Biochemist: The target is the copper chaperone CopZ from Enterococcaceae: MKQKIKIDGMSCNHCVAKVEKAVSELDGVDKIKVKLKDAEAKVKFDETKIPLDKVLEVITDLGYDASSI

The starting binder is an antibody Fv, numbered sequentially along each chain: VH: QVQLVQSGAEVKKPGSSVKVSCKASGGTFSSDNIHWVRQAPGQGLEWMGIIFPLDDLTYYNQRFKGRVTITADESTSTAYMELSSLRSEDTAVYYCAREPPYDGDRAPMDVWGQGTLVTVSS VL: DIVMTQTPLSLSVTPGQPASISCRSSQSLLDNHGKNHLHWYLQKPGQSPQLLIYEASNRASGVPDRFSGSGSGTDFTLKISRVEAEDVGVYYCMQALEFPETFGQGTKLEIK

Backbone model:
């Protein structure tokens, strides 16, 4: 499943790196690409292993506002 | 005052490797993140990569893919850049530079090391 | 990769006169929060680069107020209101929006 999400609060490439690492380590996530300019990410994941809400929760736990688009 | 002190100049043969160190010194730990930038003689600045030690993450300029390894040793406050399979065009001054703390506005590379000349002589 | 283009590549300035350096990016450097991820560095002869301006318009600590940055999106300018002898060196713009981070070619400023 591919999903676009909005991530507010990222100010630099370090923020991008933190989000990409945390999400990519989740079991069931195949790929994440964050675009700092647009405050967005694209996530490819197996919905049978991990719900989207868990992906959003991990990003929120880093201190950013995450929601599906 | 935070300073980045790099290892000394090196003369290398083509096909060998070089490992440059970058030690943070001063009163407190500085930036968690270290960039590496090089400058060939008479040329501009070229970004090589960055390490985020607390996140165990490294990003590389794809131009150097497979030849550059950036590491850090937290216990010694030292970052390292290793460049393998050296060629004459790798002759350059190699700089480390820190990325400052996360608060507010951010300015990458606000403190730079003194540079390390690596000469690759064929 | 985002390509950064500086003009001019060199300029010669009489002391006390203004100088202006242009930097253009191949993509907008403006993010959704209104920040431009564009920074300026000065490399004085024989020295490491030093930060002058961050996020297009903010002077780094210790940088004289005769230096100012402006612009947004793809077009940025560094201005020196009155050039002094210690301003000699090569000026670089740099983008930190996307990896790899990239520099302009540099602008060499000389006194004449």
């Amino acid at each position: 499943m591919k999903q676009k999400i909005k991530i507010d609060g990222m100010s630099c490439n370090h923020c991008v790196a933190k989000v990409e690492k945390a999400v990519s380590e989740l079991d069931g996530v195949d790929k994440i690409k964050v675009k700092l300019k647009d405050a967005e990410a694209k996530v490819k994941f197996d919905e049978t292993k991990i719900p989207l809400d868990k992906v959003l929760e991990v990003i929120t736990d880093l201190g950013y506002d995450a929601s599906s688009i | 005052q935070v300073q980045l002190v790099q290892s000394g100049a090196e003369v290398k043969k083509p096909g060998s490797s070089v490992k440059v160190s970058c030690k943070a010194s001063g009163g407190t730990f500085s930036s968690d993140n270290i960039h590496w930038v090089r400058q060939a003689p008479g040329q501009g600045l070229e970004w090589m990569g960055i390490i985020f030690p607390l996140d165990d993450l490294t990003y590389y300029n794809q131009r150097f893919k497979g030849r550059v390894t950036i590491t850090a040793d937290e216990s010694t406050s030292t970052a390292y850049m290793e460049l393998s399979s050296l060629r004459s065009e790798d002759t350059a001054v190699y700089y480390c530079a820190r990325e400052p703390p996360y608060d507010g506005d951010r300015a990458p590379m606000d403190v730079w090391g003194q540079g390390t000349l690596v000469t690759v002589s064929s | 990769d985002i390509v950064m283009t500086q003009t001019p590549l060199s300029l010669s300035v009489t002391p006390g006169q203004p100088a202006s350096i242009s930097c253009r990016s191949s993509q907008s450097l403006l993010d959704n929060h209104g920040k431009n991820h564009l920074h300026w560095y000065l490399q004085k002869p024989g020295q490491s680069p030093q930060l002058l301006i961050y996020e297009a318009s903010n002077r780094a600590s210790g940088v004289p107020d005769r230096f100012s940055g402006s612009g947004s999106g793809t077009d940025f300018t560094l201005k020196i209101s009155r050039v002094e002898a210690e301003d000699v060196g090569v000026y670089y713009c740099m983008q930190a929006l996307e990896f790899p981070e990239t520099f302009g070619q540099g602008t060499k400023l000389e006194i004449k």

Where do they meet?

Structural biologist: All structures and outcomes here are computed, so real binding may differ. The heavy-chain loops face target Cys12 and the helical residues His14, Ala17, Glu20 and Lys21. The light-chain loops meet target Asn13, Leu36 and Lys37.

Biochemist: Light-chain Glu98, in CDR-L3, grazes target Asn13 and Lys35. What should we expect from glutamate 98 to glutamine?

Structural biologist: Probably diminished binding, and the variant cannot be placed reliably on the target. Removing the negative charge may sacrifice an attraction to target Lys35.

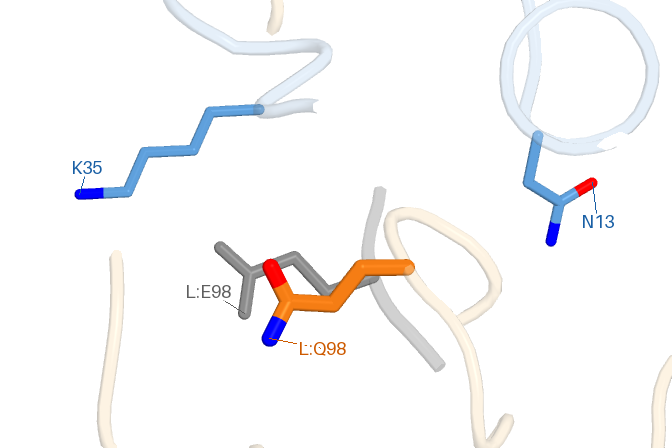
Light-chain glutamate 98 to glutamine beside target Asn13 and Lys35, with the old side chain gray, the new orange and target residues blue. Dashes in these pictures mark polar contacts in a single prediction; the text counts only contacts that most of the models share.

Biochemist: Heavy-chain Tyr102, in CDR-H3, just reaches target His14. Can I order tyrosine 102 to arginine without losing binding?

Structural biologist: Yes, predicted binding holds steady. Arginine finds no lasting partner, though the heavy-chain Gly104 backbone gains a hydrogen bond to target Ser11. The ring seems dispensable, but without an improvement the starting design remains the parent.

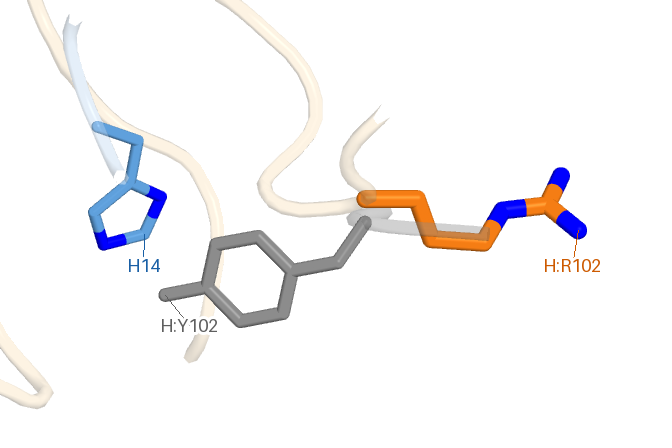
Heavy-chain tyrosine 102 to arginine, with target His14.

Biochemist: Heavy-chain Leu57, in CDR-H2, rests against target Ala17 and Lys21. Could leucine 57 to valine cost some grip?

Structural biologist: No, the modelled grip tightens, and this becomes the parent. Valine keeps only the contact with target Lys21. A shorter hydrophobic side chain may fit more easily against the helix, although the contacts alone don't explain the gain.

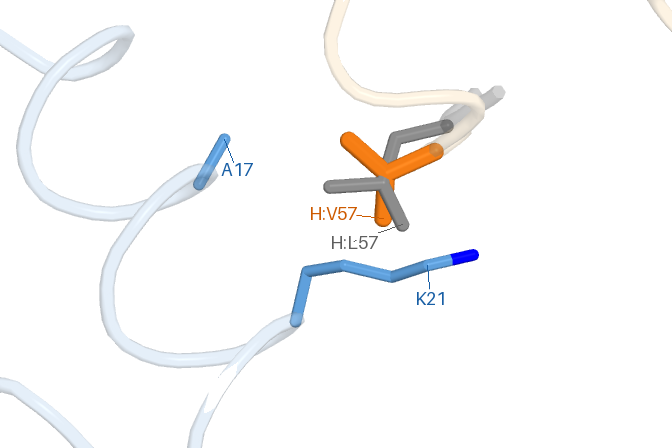
Heavy-chain leucine 57 to valine, with target Ala17 and Lys21.

Biochemist: Light-chain His37, in CDR-L1, brushes target Ser11 and Leu36. How does histidine 37 to leucine compare with the parent?

Structural biologist: It is predicted to bind worse. Leucine makes no consistent contact, and the binder shifts. Heavy-chain Val57 reaches target Ala17, but heavy-chain Asn33 loses its hydrogen bond to target His14, and heavy-chain Phe52 leaves target Asn13 and Ala17. The histidine may help orient the binder.

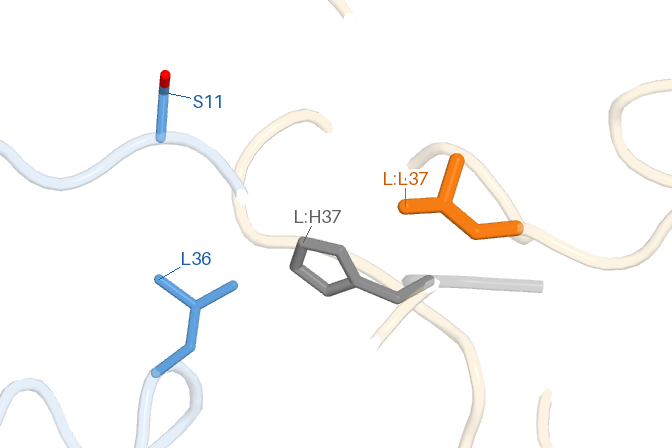
Light-chain histidine 37 to leucine, with target Ser11 and Leu36.

Biochemist: In the parent, heavy-chain Phe52 lies against target Asn13, His14 and Ala17, heavy-chain Arg106 has no stable target partner, and light-chain Glu101 hydrogen-bonds to target Asn13. Does combining phenylalanine 52 to tyrosine, arginine 106 to glutamate and glutamate 101 to glutamine lose affinity?

Structural biologist: No, it gains predicted affinity, and all three carry forward. Heavy-chain Glu106 hydrogen-bonds to the backbone and side chain of target Asn13, which light-chain Gln101 now only skims. Heavy-chain Tyr52 rests on target His14, while heavy-chain Asn33 loses its bond there. CDR-H3 may be the better place for an acid serving target Asn13, but this variant cannot apportion credit.

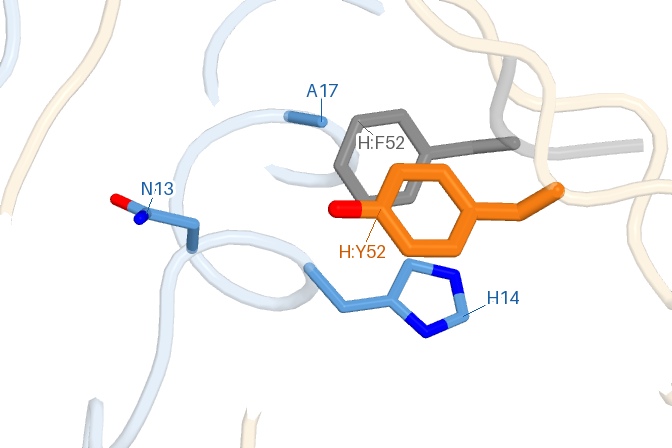
Heavy-chain phenylalanine 52 to tyrosine, with target Asn13, His14 and Ala17.

Biochemist: Light-chain Phe99, in CDR-L3, covers target Asn13 and Val16. What is expected of phenylalanine 99 to histidine?

Structural biologist: Probably greatly diminished binding. Histidine still meets target Asn13 and makes a backbone hydrogen bond to target Lys33, but loses Val16. That hydrophobic side chain likely prefers the larger, nonpolar ring.

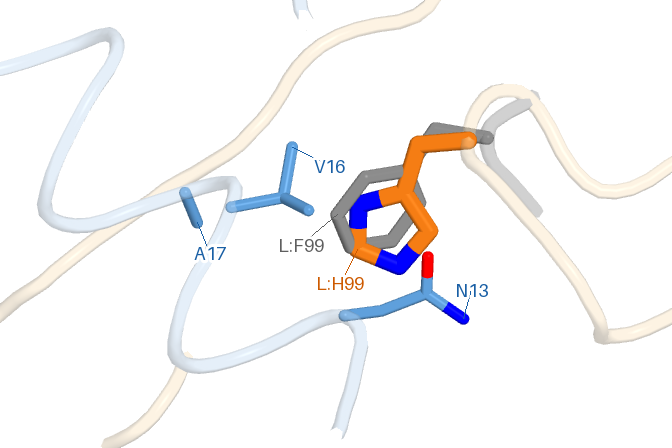
Light-chain phenylalanine 99 to histidine, with target Asn13, Val16 and Ala17.

Biochemist: Heavy-chain Tyr52 touches target His14, heavy-chain Asp55 hydrogen-bonds to it, and light-chain Gln101 skims target Asn13. Can I safely order tyrosine 52 to phenylalanine, aspartate 55 to serine and glutamine 101 to glutamate together?

Structural biologist: No, predicted binding drops sharply, with no dependable bound arrangement. The replacements remove polar groups around target His14 and may crowd two acids near target Asn13. Either could contribute.

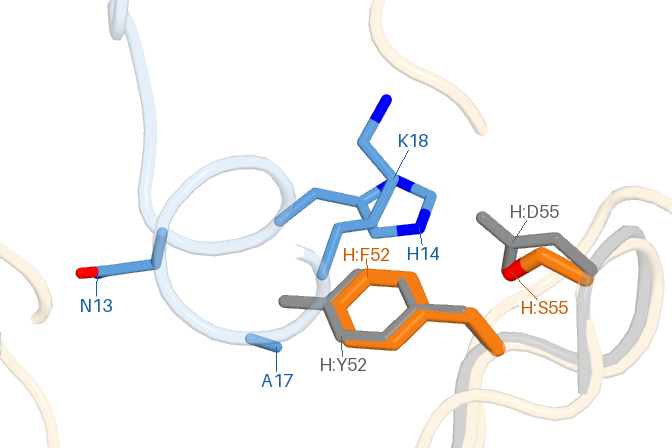
Heavy-chain tyrosine 52 to phenylalanine and aspartate 55 to serine, overlaid on the parent's pose, with target Asn13, His14, Ala17 and Lys18.

Biochemist: Heavy-chain Gly104, in CDR-H3, lightly touches target Ser11 and Cys12. Could glycine 104 to glutamine cost some grip?

Structural biologist: Yes, the computed grip loosens. Glutamine gains no firm contact, heavy-chain Glu106 fits less closely against target Asn13, and light-chain Leu30 loses its backbone hydrogen bond to target Lys37. The loop may need glycine's smallness or flexibility.

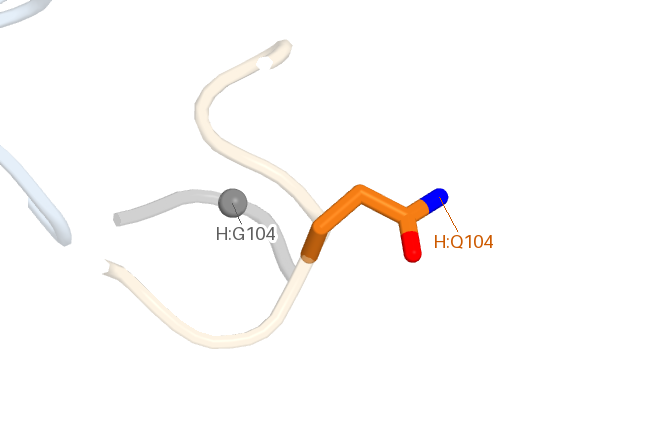
Heavy-chain glycine 104 to glutamine, with the parent overlaid on the variant's pose.

Biochemist: Heavy-chain Tyr52, in CDR-H2, leans on target His14. How does tyrosine 52 to valine compare with the parent?

Structural biologist: It is predicted to bind far worse, and its placement is uncertain. Valine probably lacks both the reach and the polar tip to engage that histidine.

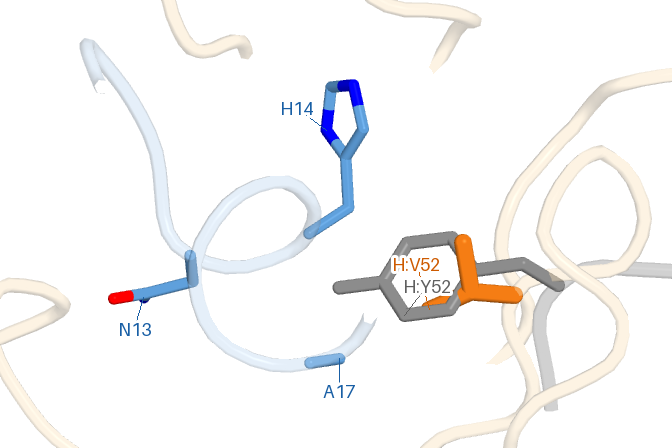
Heavy-chain tyrosine 52 to valine, with target Asn13, His14 and Ala17.

Biochemist: Heavy-chain Val57 contacts target Ala17 and Lys18, heavy-chain Asp105 grazes target Cys12, and heavy-chain Glu106 bonds to target Asn13. Does combining valine 57 to tyrosine, aspartate 105 to serine and glutamate 106 to alanine lose affinity?

Structural biologist: Yes, predicted affinity falls. Alanine cannot keep the hydrogen bonds to target Asn13. The binder shifts, and heavy-chain Tyr57 takes over target Ala17 and Glu20 from heavy-chain Tyr59. Both effects may matter, but no replacement is isolated.

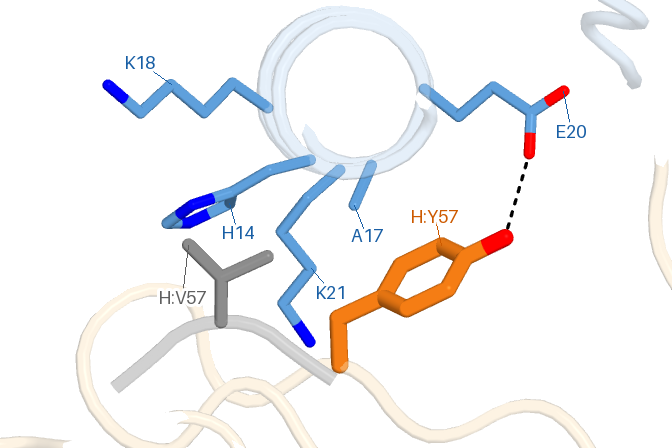
Heavy-chain valine 57 to tyrosine, with target His14, Ala17, Lys18, Glu20 and Lys21.

Biochemist: Returning to heavy-chain Tyr52 against target His14, what should we expect from tyrosine 52 to aspartate?

Structural biologist: Probably much weaker binding, with no clear docking position. A short, charged side chain apparently cannot substitute for a ring tipped with a hydroxyl.

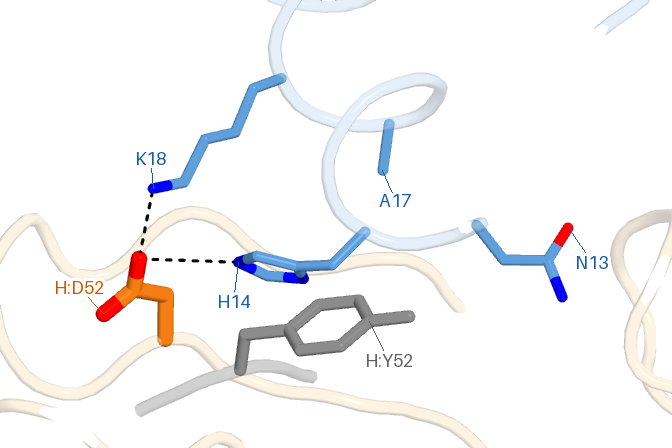
Heavy-chain tyrosine 52 to aspartate, with target Asn13, His14, Ala17 and Lys18.

Biochemist: Heavy-chain Glu106 hydrogen-bonds to the backbone and side chain of target Asn13. Can I order glutamate 106 to aspartate without losing binding?

Structural biologist: Yes, binding is expected to improve, and this becomes the parent. Aspartate keeps those bonds and also nestles against target Cys12, while the heavy-chain Gly104 backbone bonds to target Ser11. Carrying the same charge on a shorter side chain probably draws the loop closer.

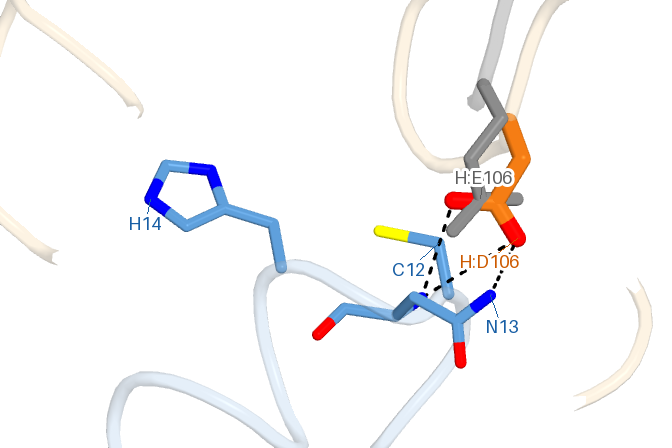
Heavy-chain glutamate 106 to aspartate, with target Cys12, Asn13 and His14.

Biochemist: Heavy-chain Tyr52 now both touches target His14 and hydrogen-bonds to its backbone. Could tyrosine 52 to phenylalanine alone cost some grip?

Structural biologist: Yes, the modelled grip loosens greatly. Phenylalanine contacts target His14 and Ala17, but the hydrogen bond disappears. Since only the hydroxyl is removed, that bond looks important.

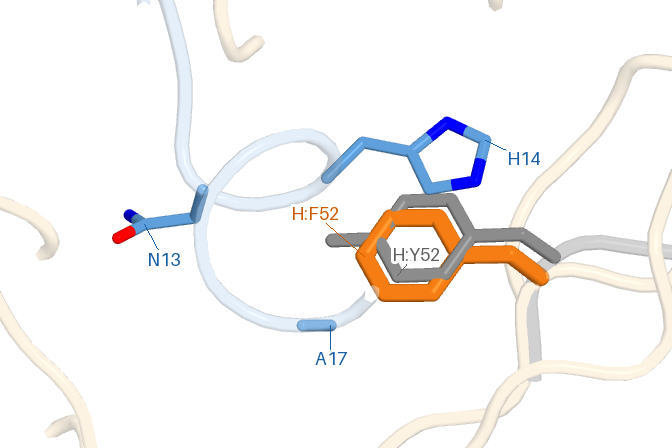
Heavy-chain tyrosine 52 to phenylalanine, with target Asn13, His14 and Ala17.

Biochemist: Heavy-chain Tyr59, in CDR-H2, lies across target Ala17 and Glu20, hydrogen-bonding to the latter. How does tyrosine 59 to lysine compare with the parent?

Structural biologist: It is predicted to bind far worse. Lysine forms a salt bridge with target Glu20 but gives up the ring's packing, and light-chain Leu30 loses its bond to target Lys37. A flexible charge pair probably cannot repay those losses.

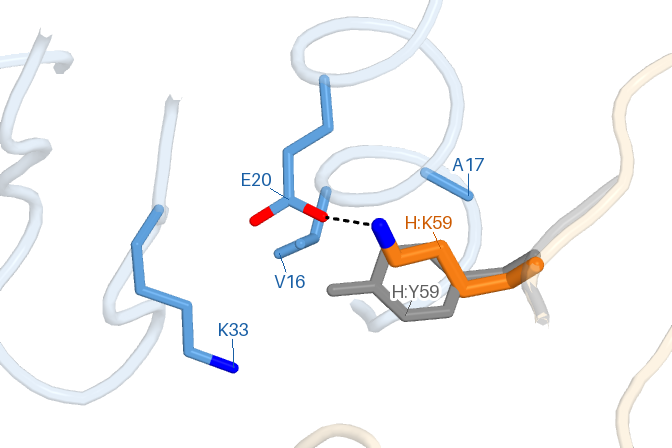
Heavy-chain tyrosine 59 to lysine, with target Val16, Ala17, Glu20 and Lys33.

Biochemist: Heavy-chain Val57 sits against target Ala17 and Lys18, heavy-chain Asp105 brushes target Ser11 and Cys12, and light-chain Gln101 skims target Asn13. Does combining valine 57 to arginine, aspartate 105 to phenylalanine and glutamine 101 to leucine lose affinity?

Structural biologist: Yes, much of the predicted affinity is lost, and no convincing complex emerges. Arginine near target Lys18 and Lys21 could be repelled, and the hydrophobic replacements face polar surroundings, but their effects cannot be separated.

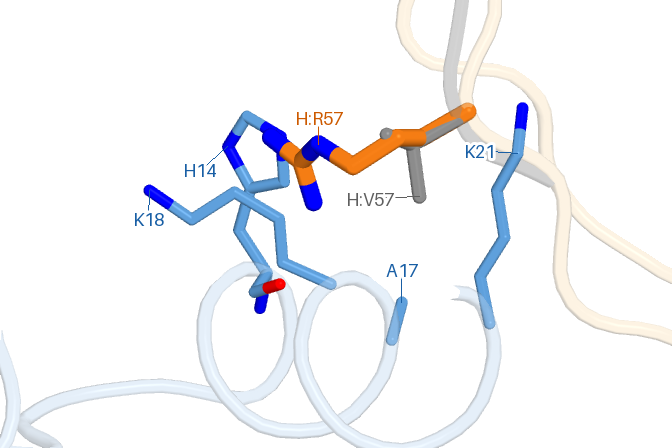
Heavy-chain valine 57 to arginine, overlaid on the parent's pose, with target His14, Ala17, Lys18 and Lys21.

Biochemist: Heavy-chain Thr58 grazes target Ala17, heavy-chain Gly104 bonds to target Ser11, and light-chain Asn32 bonds to the backbone of target Lys37. What is expected of threonine 58 to isoleucine, glycine 104 to threonine and asparagine 32 to glutamine together?

Structural biologist: Probably greatly diminished binding. Neither new heavy-chain residue holds a target contact. Light-chain Gln32 rests on target Asp38, and both it and light-chain Leu30 lack the earlier bonds to target Lys37. Losing hydrogen bonds from both chains plausibly explains the drop.

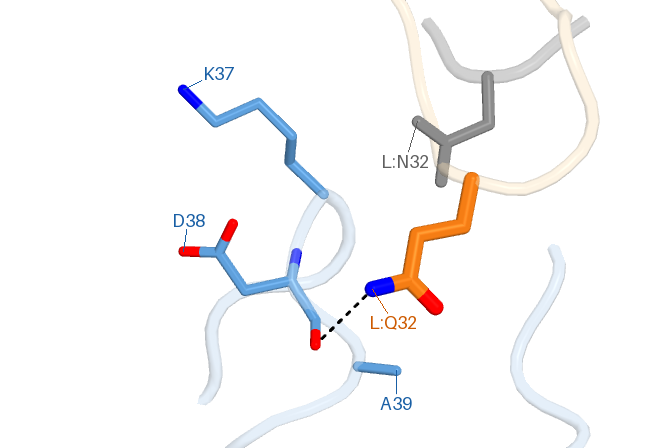
Light-chain asparagine 32 to glutamine, with target Lys37, Asp38 and Ala39.

Biochemist: Heavy-chain Asp55 and Gly104 bond to target His14 and Ser11 respectively, and light-chain Glu98 now forms a salt bridge with target Lys35. Can I safely order aspartate 55 to glutamate, glycine 104 to leucine and glutamate 98 to threonine together?

Structural biologist: No, predicted binding drops steeply, and the placement is too uncertain to assign contacts. That fits the earlier losses on replacing heavy-chain Gly104 or light-chain Glu98, though the longer heavy-chain acid could also contribute.

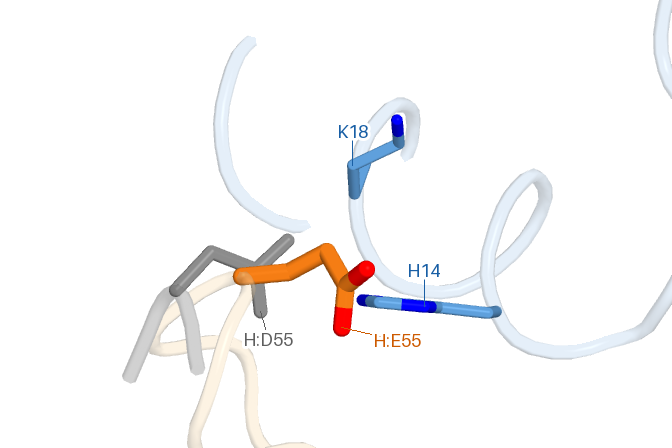
Heavy-chain aspartate 55 to glutamate, overlaid on the parent's pose, with target His14 and Lys18.

Biochemist: Light-chain Leu30, in CDR-L1, hydrogen-bonds through its backbone to target Lys37. Could leucine 30 to valine cost some grip?

Structural biologist: No, the predicted grip stays about the same. Valine keeps the bond, presumably because it doesn't depend on the side chain. The parent is retained.

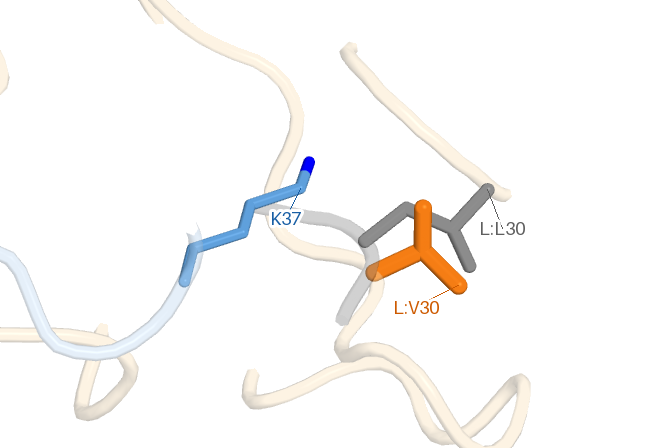
Light-chain leucine 30 to valine, with target Lys37.

Biochemist: Which design comes out best overall?

Structural biologist: It carries heavy-chain phenylalanine 52 to tyrosine, leucine 57 to valine and arginine 106 to aspartate, plus light-chain glutamate 101 to glutamine. It is predicted to bind far better than the start, with moderate confidence in its interface.

Its sequence is: VH: QVQLVQSGAEVKKPGSSVKVSCKASGGTFSSDNIHWVRQAPGQGLEWMGIIYPLDDVTYYNQRFKGRVTITADESTSTAYMELSSLRSEDTAVYYCAREPPYDGDDAPMDVWGQGTLVTVSS VL: DIVMTQTPLSLSVTPGQPASISCRSSQSLLDNHGKNHLHWYLQKPGQSPQLLIYEASNRASGVPDRFSGSGSGTDFTLKISRVEAEDVGVYYCMQALEFPQTFGQGTKLEIK

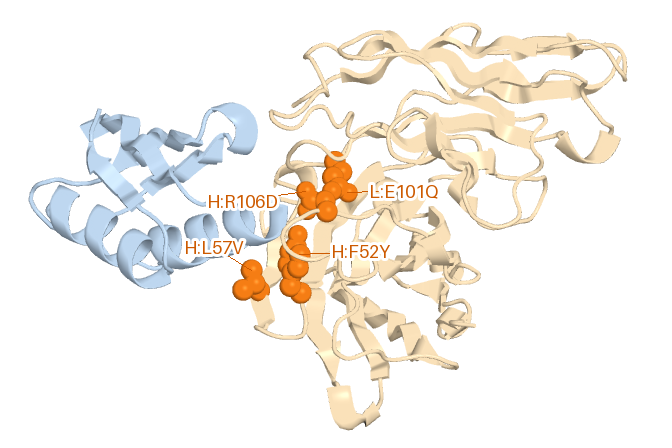
The final complex, with the target pale blue, the binder pale orange and side chains differing from the start as orange spheres.

Biochemist: So what does this target want from a binder?

Structural biologist: Along the target helix, the predictions favor tyrosines that both pack and hydrogen-bond: heavy-chain Tyr52 at target His14, and heavy-chain Tyr59 at target Ala17 and Glu20. Between them, compact heavy-chain Val57 is preferred to leucine. Heavy-chain Asp55 also bonds to target His14, though no variant changes it alone. At target Ser11 through Asn13, they favor a short acid at heavy-chain 106 and glycine at 104.

On the light-chain side, they favor nonpolar Phe99 against target Val16, acidic Glu98 beside target Lys35, and intact CDR-L1 hydrogen bonds to target Lys37. Light-chain His37 seems worth keeping despite its faint contacts, whereas heavy-chain 102 and light-chain 30 each tolerate the replacement tried. The predictions argue against removing the hydroxyl at heavy-chain 52, adding bulk at heavy-chain 104, neutralizing light-chain 98, or trading a well-packed ring for a charge.